# Designing a minibinder against a DUF2258 protein

The target is a DUF2258 domain-containing protein from unclassified Candidatus Bathyarchaeota.

Target sequence: MEVLFGGGYTPTEKVELRTGVIPAALYANKLRKVALAIFRDKVPRDIVLRDVAKLNQMLYRRLVEELKLSKGDFIRITVKAAYDEDKGEIVFDEPNIERLVFESDVKKMYESRVKELEEKLRKLEEERDSYRRELETLKERVREARRKIEEILNFQLSS

Starting binder sequence: DKYEFLEVKSFIEGGNEIETYLFLLGDNYYIYIEIRFPDGKVEEYLIQIDKKTGKIKAIYRIINNIIRRIQ

A model of the two together, with the target as the first chain:
Amino acid sequence: MEVLFGGGYTPTEKVELRTGVIPAALYANKLRKVALAIFRDKVPRDIVLRDVAKLNQMLYRRLVEELKLSKGDFIRITVKAAYDEDKGEIVFDEPNIERLVFESDVKKMYESRVKELEEKLRKLEEERDSYRRELETLKERVREARRKIEEILNFQLSS
Amino acid sequence: DKYEFLEVKSFIEGGNEIETYLFLLGDNYYIYIEIRFPDGKVEEYLIQIDKKTGKIKAIYRIINNIIRRIQ
């Protein structure tokens, strides 16, 4: 449940900075441009540049160190931000980072996994068939042993 | 490999908010297109253009973070 309080004294509402889909290598350039556009005439340019640089430094650690993305990976970053006039700074919420994948790459991975499972199934079927043959051989040996015992018992009793 | 962000355009057409970005990645230019409809739905496209020839190599639609080739 979300509770919203409106007031005429709130100086800045949260805005959403969105990169859209871009290569990971270009995230900082894109966020800088978006922030300058969104905060135009609302926040001094030098503050926007300073605080976006801090955001971009944190994001670098996330993208490279935590997520280990390559520069050519396609990503989308969304972050909510608000200007705090009392502190003279832009405050950023936790960024959302999404990685995009090409359908052809997913299809290739799926097809490879299917082939792996088919091979494993074939091998298990061969093992099962081998055990079945062994079991049938054992059953025949038991039947023959029982038949021989019955012959011995009948020979000894009919004398 | 060369990475460069080149151009951003934003405009409204037929009540839809449209944003486009032109960027370079390796040997291809890309045009990303975001269409935001009045009801809040979003459609996203990516056009891949061979840098040397200027010809479109592929057009993709983006659905649920999957980049699907549609042309």
């Amino acid at each position: 449940m979300e509770v919203l309080f409106g007031g005429g004294y709130t100086p800045t509402e949260k805005v959403e900075l969105r990169t859209g889909v871009i290569p990971a290598a270009l995230y900082a350039n894109k966020l800088r441009k978006v922030a300058l556009a969104i905060f135009r005439d609302k926040v001094p340019r030098d503050i926007v540049l300073r605080d976006v640089a801090k955001l971009n430094q944190m994001l670098y650690r996330r993208l490279v160190e935590e997520l280990k993305l390559s520069k050519g990976d396609f990503i989308r970053i969304t972050v909510k931000a608000a200007y705090d006039e009392d502190k003279g700074e832009i405050v950023f919420d936790e960024p959302n980072i999404e990685r995009l994948v090409f359908e052809s790459d997913v299809k290739k991975m799926y097809e490879s996994r299917v082939k792996e499972l088919e091979e494993k199934l074939r091998k298990l079927e061969e093992e099962r068939d081998s055990y079945r043959r062994e079991l049938e051989t054992l059953k025949e040996r038991v039947r023959e042993a029982r038949r021989k015992i019955e012959e011995i018992l009948n020979f000894q009793l009919s004398s | 490999d060369k990475y460069e962000f080149l151009e951003v355009k934003s405009f409204i057409e037929g009540g839809n908010e449209i944003e486009t970005y032109l960027f370079l990645l390796g040997d291809n230019y890309y045009i990303y297109i975001e269409i935001r409809f009045p009801d809040g739905k979003v459609e996203e496209y990516l056009i891949q253009i061979d840098k040397k020839t200027g010809k479109i190599k592929a057009i993709y639609r983006i659905i649920n973070n999957i980049i699907r080739r549609i042309q």

All structures and binding effects described here are predicted by computation, and none has been measured.

## The binder strands beside target F102 and E103

What does Y to V at position 60 do to the starting binder?

Prediction: The mutation is predicted to diminish binding greatly, so the start remains the running best. Y60, on the binder's fifth strand, rests against target F102. With valine, the binder cannot be placed reliably on the target, so its contacts are unknown. Loss of the aromatic pairing is a plausible cause.

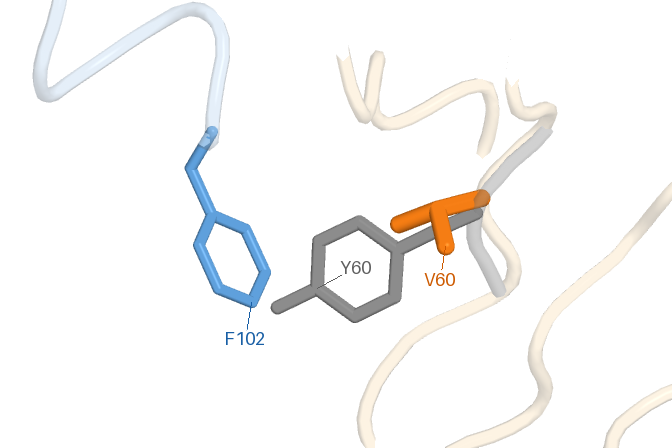
Y to V at position 60 is shown beside target F102, with the old side chain gray, the new one orange and the target blue. Here and below, any dashes link polar atoms that lie close in one sampled model; the text goes by what most predictions agree on, which may be fewer bonds.

How does Y to I at position 60 fare?

Prediction: Isoleucine is predicted to diminish binding sharply and is not kept. It loses tyrosine's contact with target F102 and finds no lasting replacement, while several contacts shift elsewhere. Valine and isoleucine are both hydrophobic, which suggests that this position needs the reach or flat face of a ring.

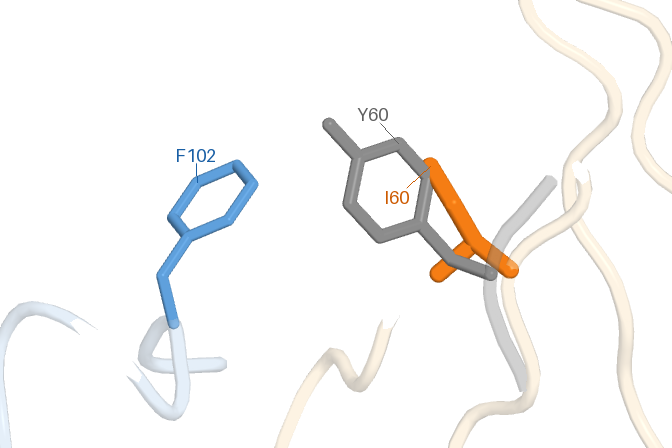
Y to I at position 60 is shown with target F102.

What follows from R to Y at position 68?

Prediction: Binding is predicted to stay about level, and arginine remains. On the binder's sixth strand, R68 lies against target E103 and forms a salt bridge with it. Tyrosine keeps the packing without the charge, so the bridge appears to contribute little.

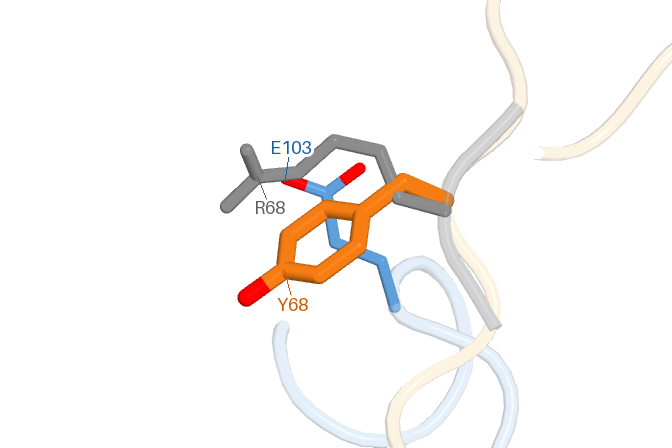
R to Y at position 68 is shown with target E103.

## The first strand and the target helix

What is the effect of V to K at position 8?

Prediction: Modelled binding hardly changes, and the variant is set aside. Binder V8 only grazes K30 on the target helix, and lysine finds no stable partner. A hydrogen bond from binder N65 to target E98 also disappears, without evident cost.

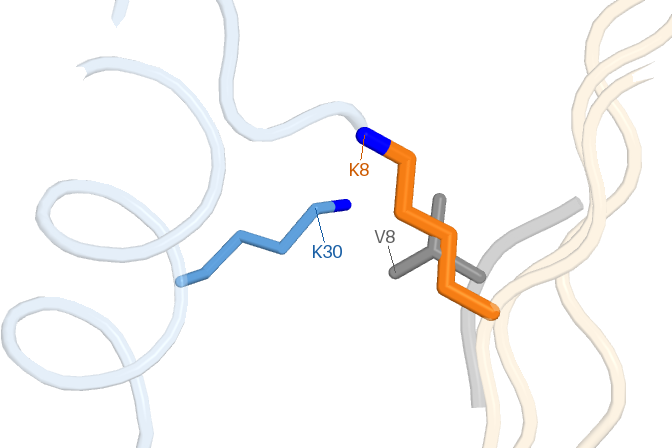
V to K at position 8 is shown with target K30.

How does F to L at position 5 compare with the running best?

Prediction: This mutation is predicted to boost binding, and the variant becomes the running best. Binder F5 touches target L26, N29, K30 and K33, and leucine keeps all but L26 in this model. A smaller, more flexible hydrophobic side chain may fit more comfortably against the helix, though the contacts alone do not explain the gain.

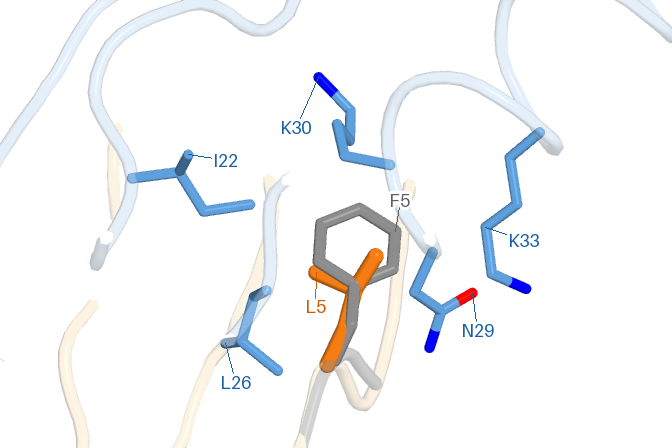
F to L at position 5 is shown with target I22, L26, N29, K30 and K33.

With binder L5 in place, what does V to W at position 8 do?

Prediction: Tryptophan is predicted to leave binding much as it is, so valine stays. In the running best, binder V8 sits against target K30, whereas tryptophan also reaches target K33, V34 and A37. Meanwhile, binder L5 loses target N29, and binder E19 loses a salt bridge to target K30. The changes may cancel, or, given the similar result with lysine, position 8 may simply matter little.

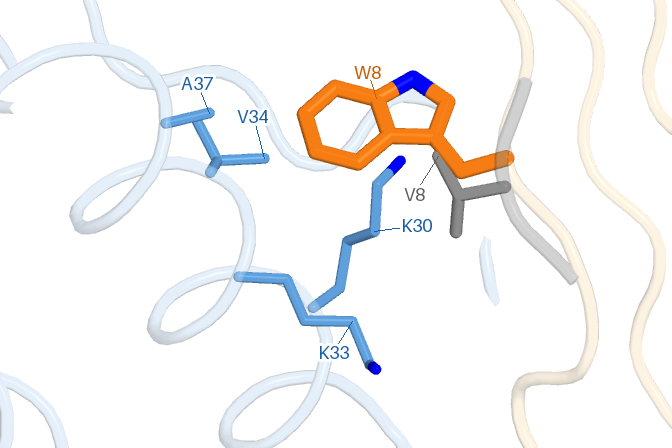
V to W at position 8 is shown with target K30, K33, V34 and A37.

## The loop beside the target strands

What happens with N to H at position 65?

Prediction: No clear change in binding is expected, and asparagine is retained. Binder N65 hydrogen-bonds to target R76 and E98 and nestles against target E98 and L100. Histidine gives these up but preserves the backbone hydrogen bond to target V101. Binder I62 also loses target L100, while the backbone of binder N64 gains a hydrogen bond to target R76. The backbone interactions may be enough to hold this loop.

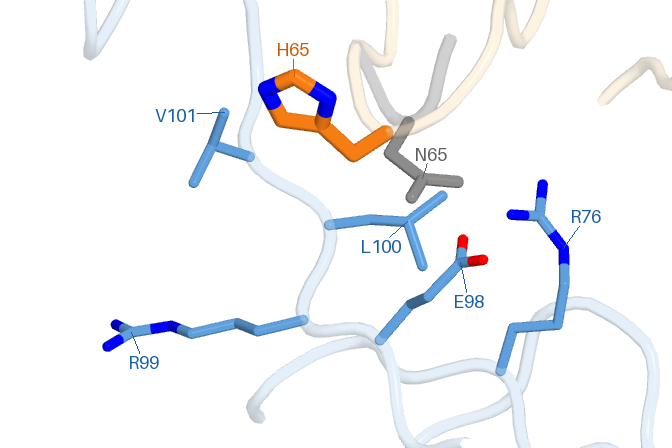
N to H at position 65 is shown with target R76, E98, R99, L100 and V101.

## The central strands

What comes of L to M at position 25?

Prediction: Methionine is predicted to boost binding and joins L5 in the running best. On the binder's second strand, L25 contacts target P23 and F74, and methionine extends this to target G72. Binder Y3 gains contact with target P23 and G72, including a hydrogen bond to the G72 backbone, although binder Y30 loses target F74. The longer, unbranched side chain may let this hydrophobic patch settle more closely.

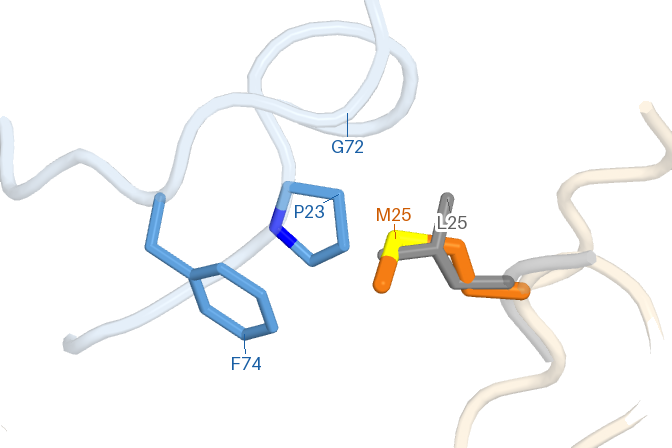
L to M at position 25 is shown with target P23, G72 and F74.

How does the binder respond to Y to T at position 21?

Prediction: A boost in binding is predicted, so T21 is carried forward with L5 and M25. Binder Y21 lies across target G20, V21, I22 and K30 and hydrogen-bonds to the backbone of target T19 and V21. Threonine touches only target K30, with which it forms a hydrogen bond. Binder F23 now reaches target I22, while binder M25 loses target G72. The small hydroxyl side chain may suit the lysine while leaving room for the neighbouring ring.

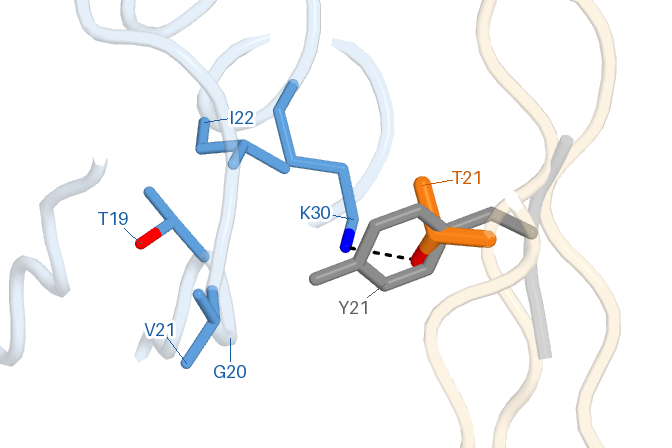
Y to T at position 21 is shown with target T19, G20, V21, I22 and K30.

Does Y to M at position 32 alter binding?

Prediction: Computed binding is about the same, and tyrosine stays. From the binder's third strand, Y32 covers target G20 and V21, while methionine meets only V21. Binder F23 also loses target I22, and binder N65 no longer packs against target E98. Hydrophobic contact with target V21 may be all that position 32 needs.

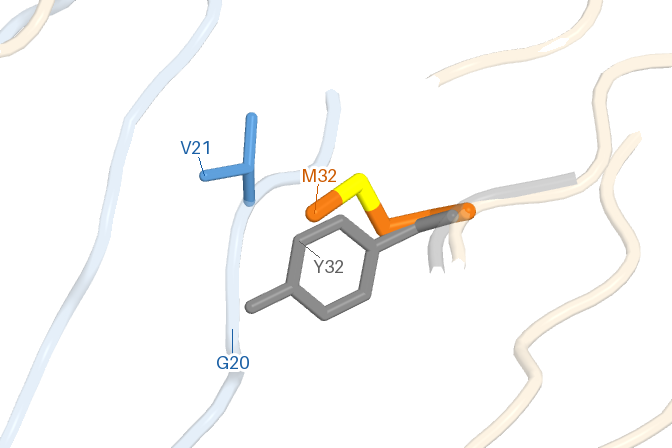
Y to M at position 32 is shown with target G20 and V21.

What about F to W at position 23?

Prediction: The variant is predicted to match the running best and is not adopted. Either ring lies against target I22, P23, L26 and F74. This hydrophobic patch seems to accommodate tryptophan, but the extra bulk reaches no new partner.

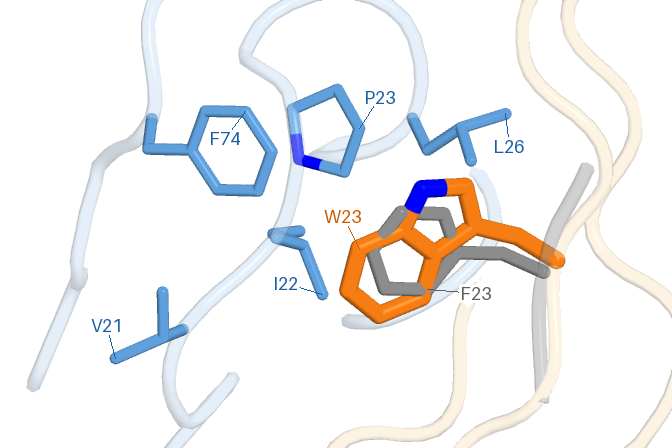
F to W at position 23 is shown with target V21, I22, P23, L26 and F74.

## Around the rim of the interface

What is the result of Y to F at position 3?

Prediction: Predicted binding holds steady, and tyrosine is kept. On the binder's first strand, both rings contact target P23, A25, L26, K71 and G72. Phenylalanine lacks the hydroxyl and loses the hydrogen bond to the target G72 backbone, so the ring probably does most of the work.

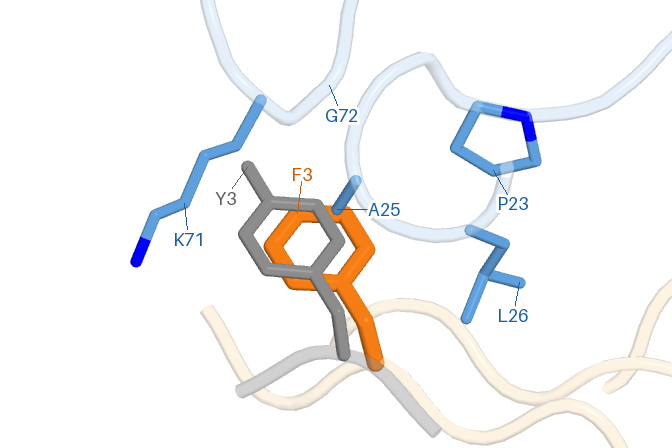
Y to F at position 3 is shown with target P23, A25, L26, K71 and G72.

How does E to D at position 34 turn out?

Prediction: It is predicted neither to boost nor to diminish binding appreciably, so glutamate remains. E34, on the binder's third strand, forms a salt bridge with target R18, while the shorter aspartate makes no persistent contact. Binder R36 comes to rest against target R18, which may compensate, or the bridge may be worth little.

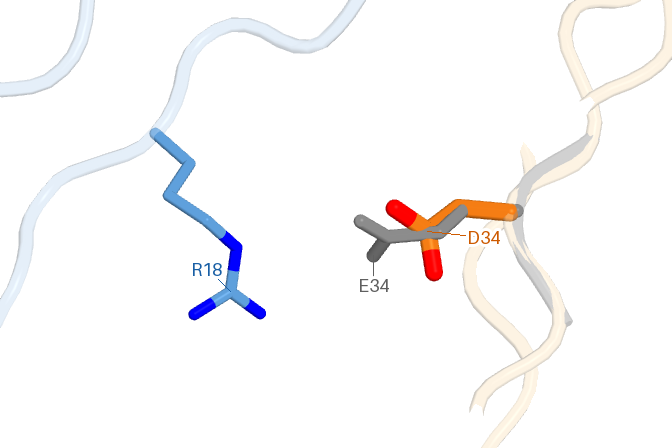
E to D at position 34 is shown with target R18.

What does R to K at position 68 do?

Prediction: Lysine leaves expected binding essentially unchanged and is not carried forward. In this running best, binder R68 touches target E103 without a salt bridge, and lysine does likewise. Together with the tyrosine variant, this suggests that various large side chains can supply the contact.

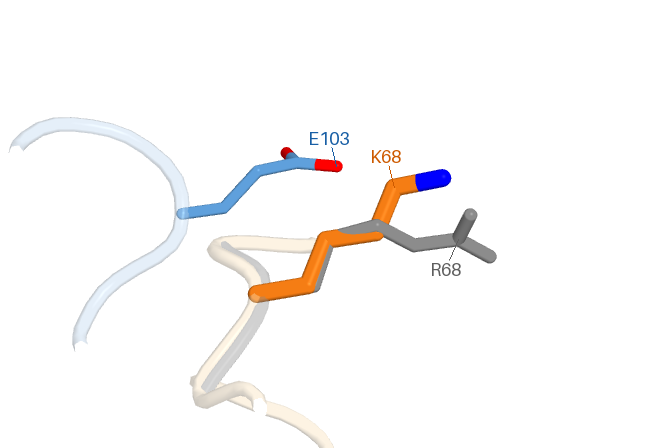
R to K at position 68 is shown with target E103.

Where does I to L at position 67 leave the design?

Prediction: Binding is modelled as roughly equal, and isoleucine stays. On the binder's sixth strand, both residues contact target L100, V101 and F102 and form backbone hydrogen bonds with target V101 and E103. Leucine loses target F74, but binder Y30 picks it up, and binder M25 regains target G72. The preserved strand pairing probably helps the interface tolerate the change in shape.

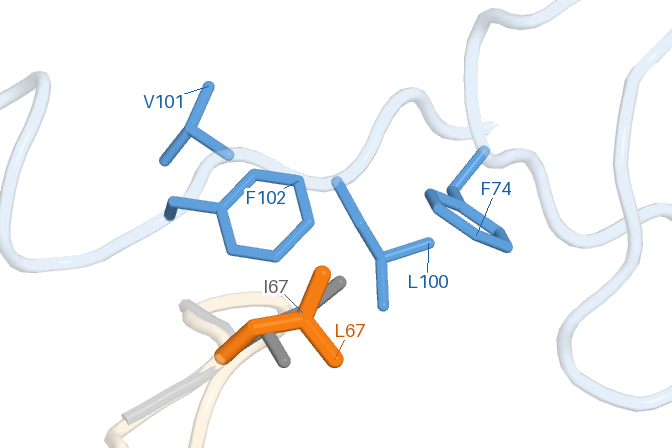
I to L at position 67 is shown with target F74, L100, V101 and F102.

What effect does E to T at position 19 have?

Prediction: Little difference in binding is predicted, and the running best stands. At this site on the binder's second strand, neither glutamate nor threonine holds a consistent target contact in the current design, which may be why the charge is dispensable.

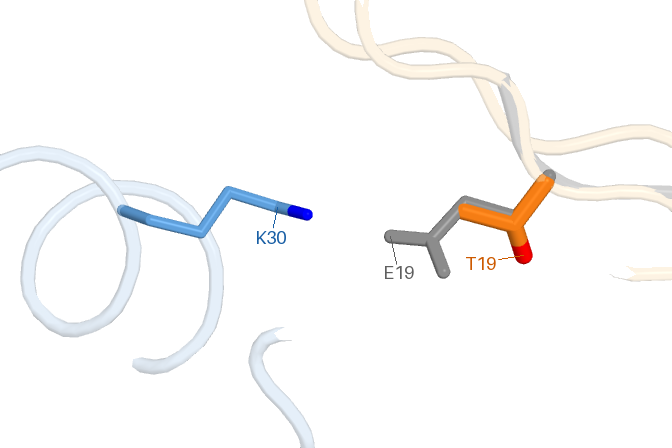
E to T at position 19 is shown with target K30.

## The whole interface

The best design overall combines F to L at position 5, L to M at position 25 and Y to T at position 21. Together these mutations are predicted to boost binding greatly over the start, and the interface is modelled with confidence.

Final binder sequence: DKYELLEVKSFIEGGNEIETTLFLMGDNYYIYIEIRFPDGKVEEYLIQIDKKTGKIKAIYRIINNIIRRIQ

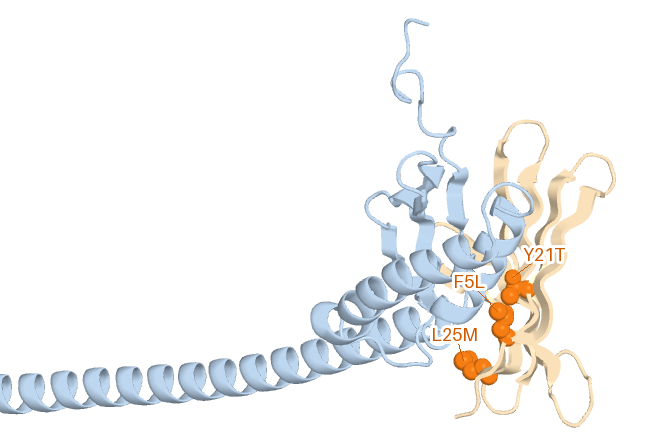
The final complex is shown with the target pale blue, the binder pale orange and the side chains that differ from the start as orange spheres.

## What this target wants from a binder

The predictions favor an aromatic side chain at binder position 60, against target F102. They also favor leucine at position 5 against the target helix, a small hydrogen-bonding threonine at 21 beside target K30, and flexible methionine at 25 over target P23 and F74.

Rings at binder positions 3 and 23 cover the surface around target P23 and L26, and each tolerates the other aromatic tested. Binder positions 65 and 67 pair with the target backbone, with either isoleucine or leucine supplying hydrophobic contact at 67.

The main thing to avoid is a short, branched side chain at position 60. Extra bulk at 8 or 23 brings no predicted benefit, and the charged binder residues at 19, 34 and 68 tolerate the mutations tried. Overall, the predictions favor side chains that fit their site over those that merely touch more of the target.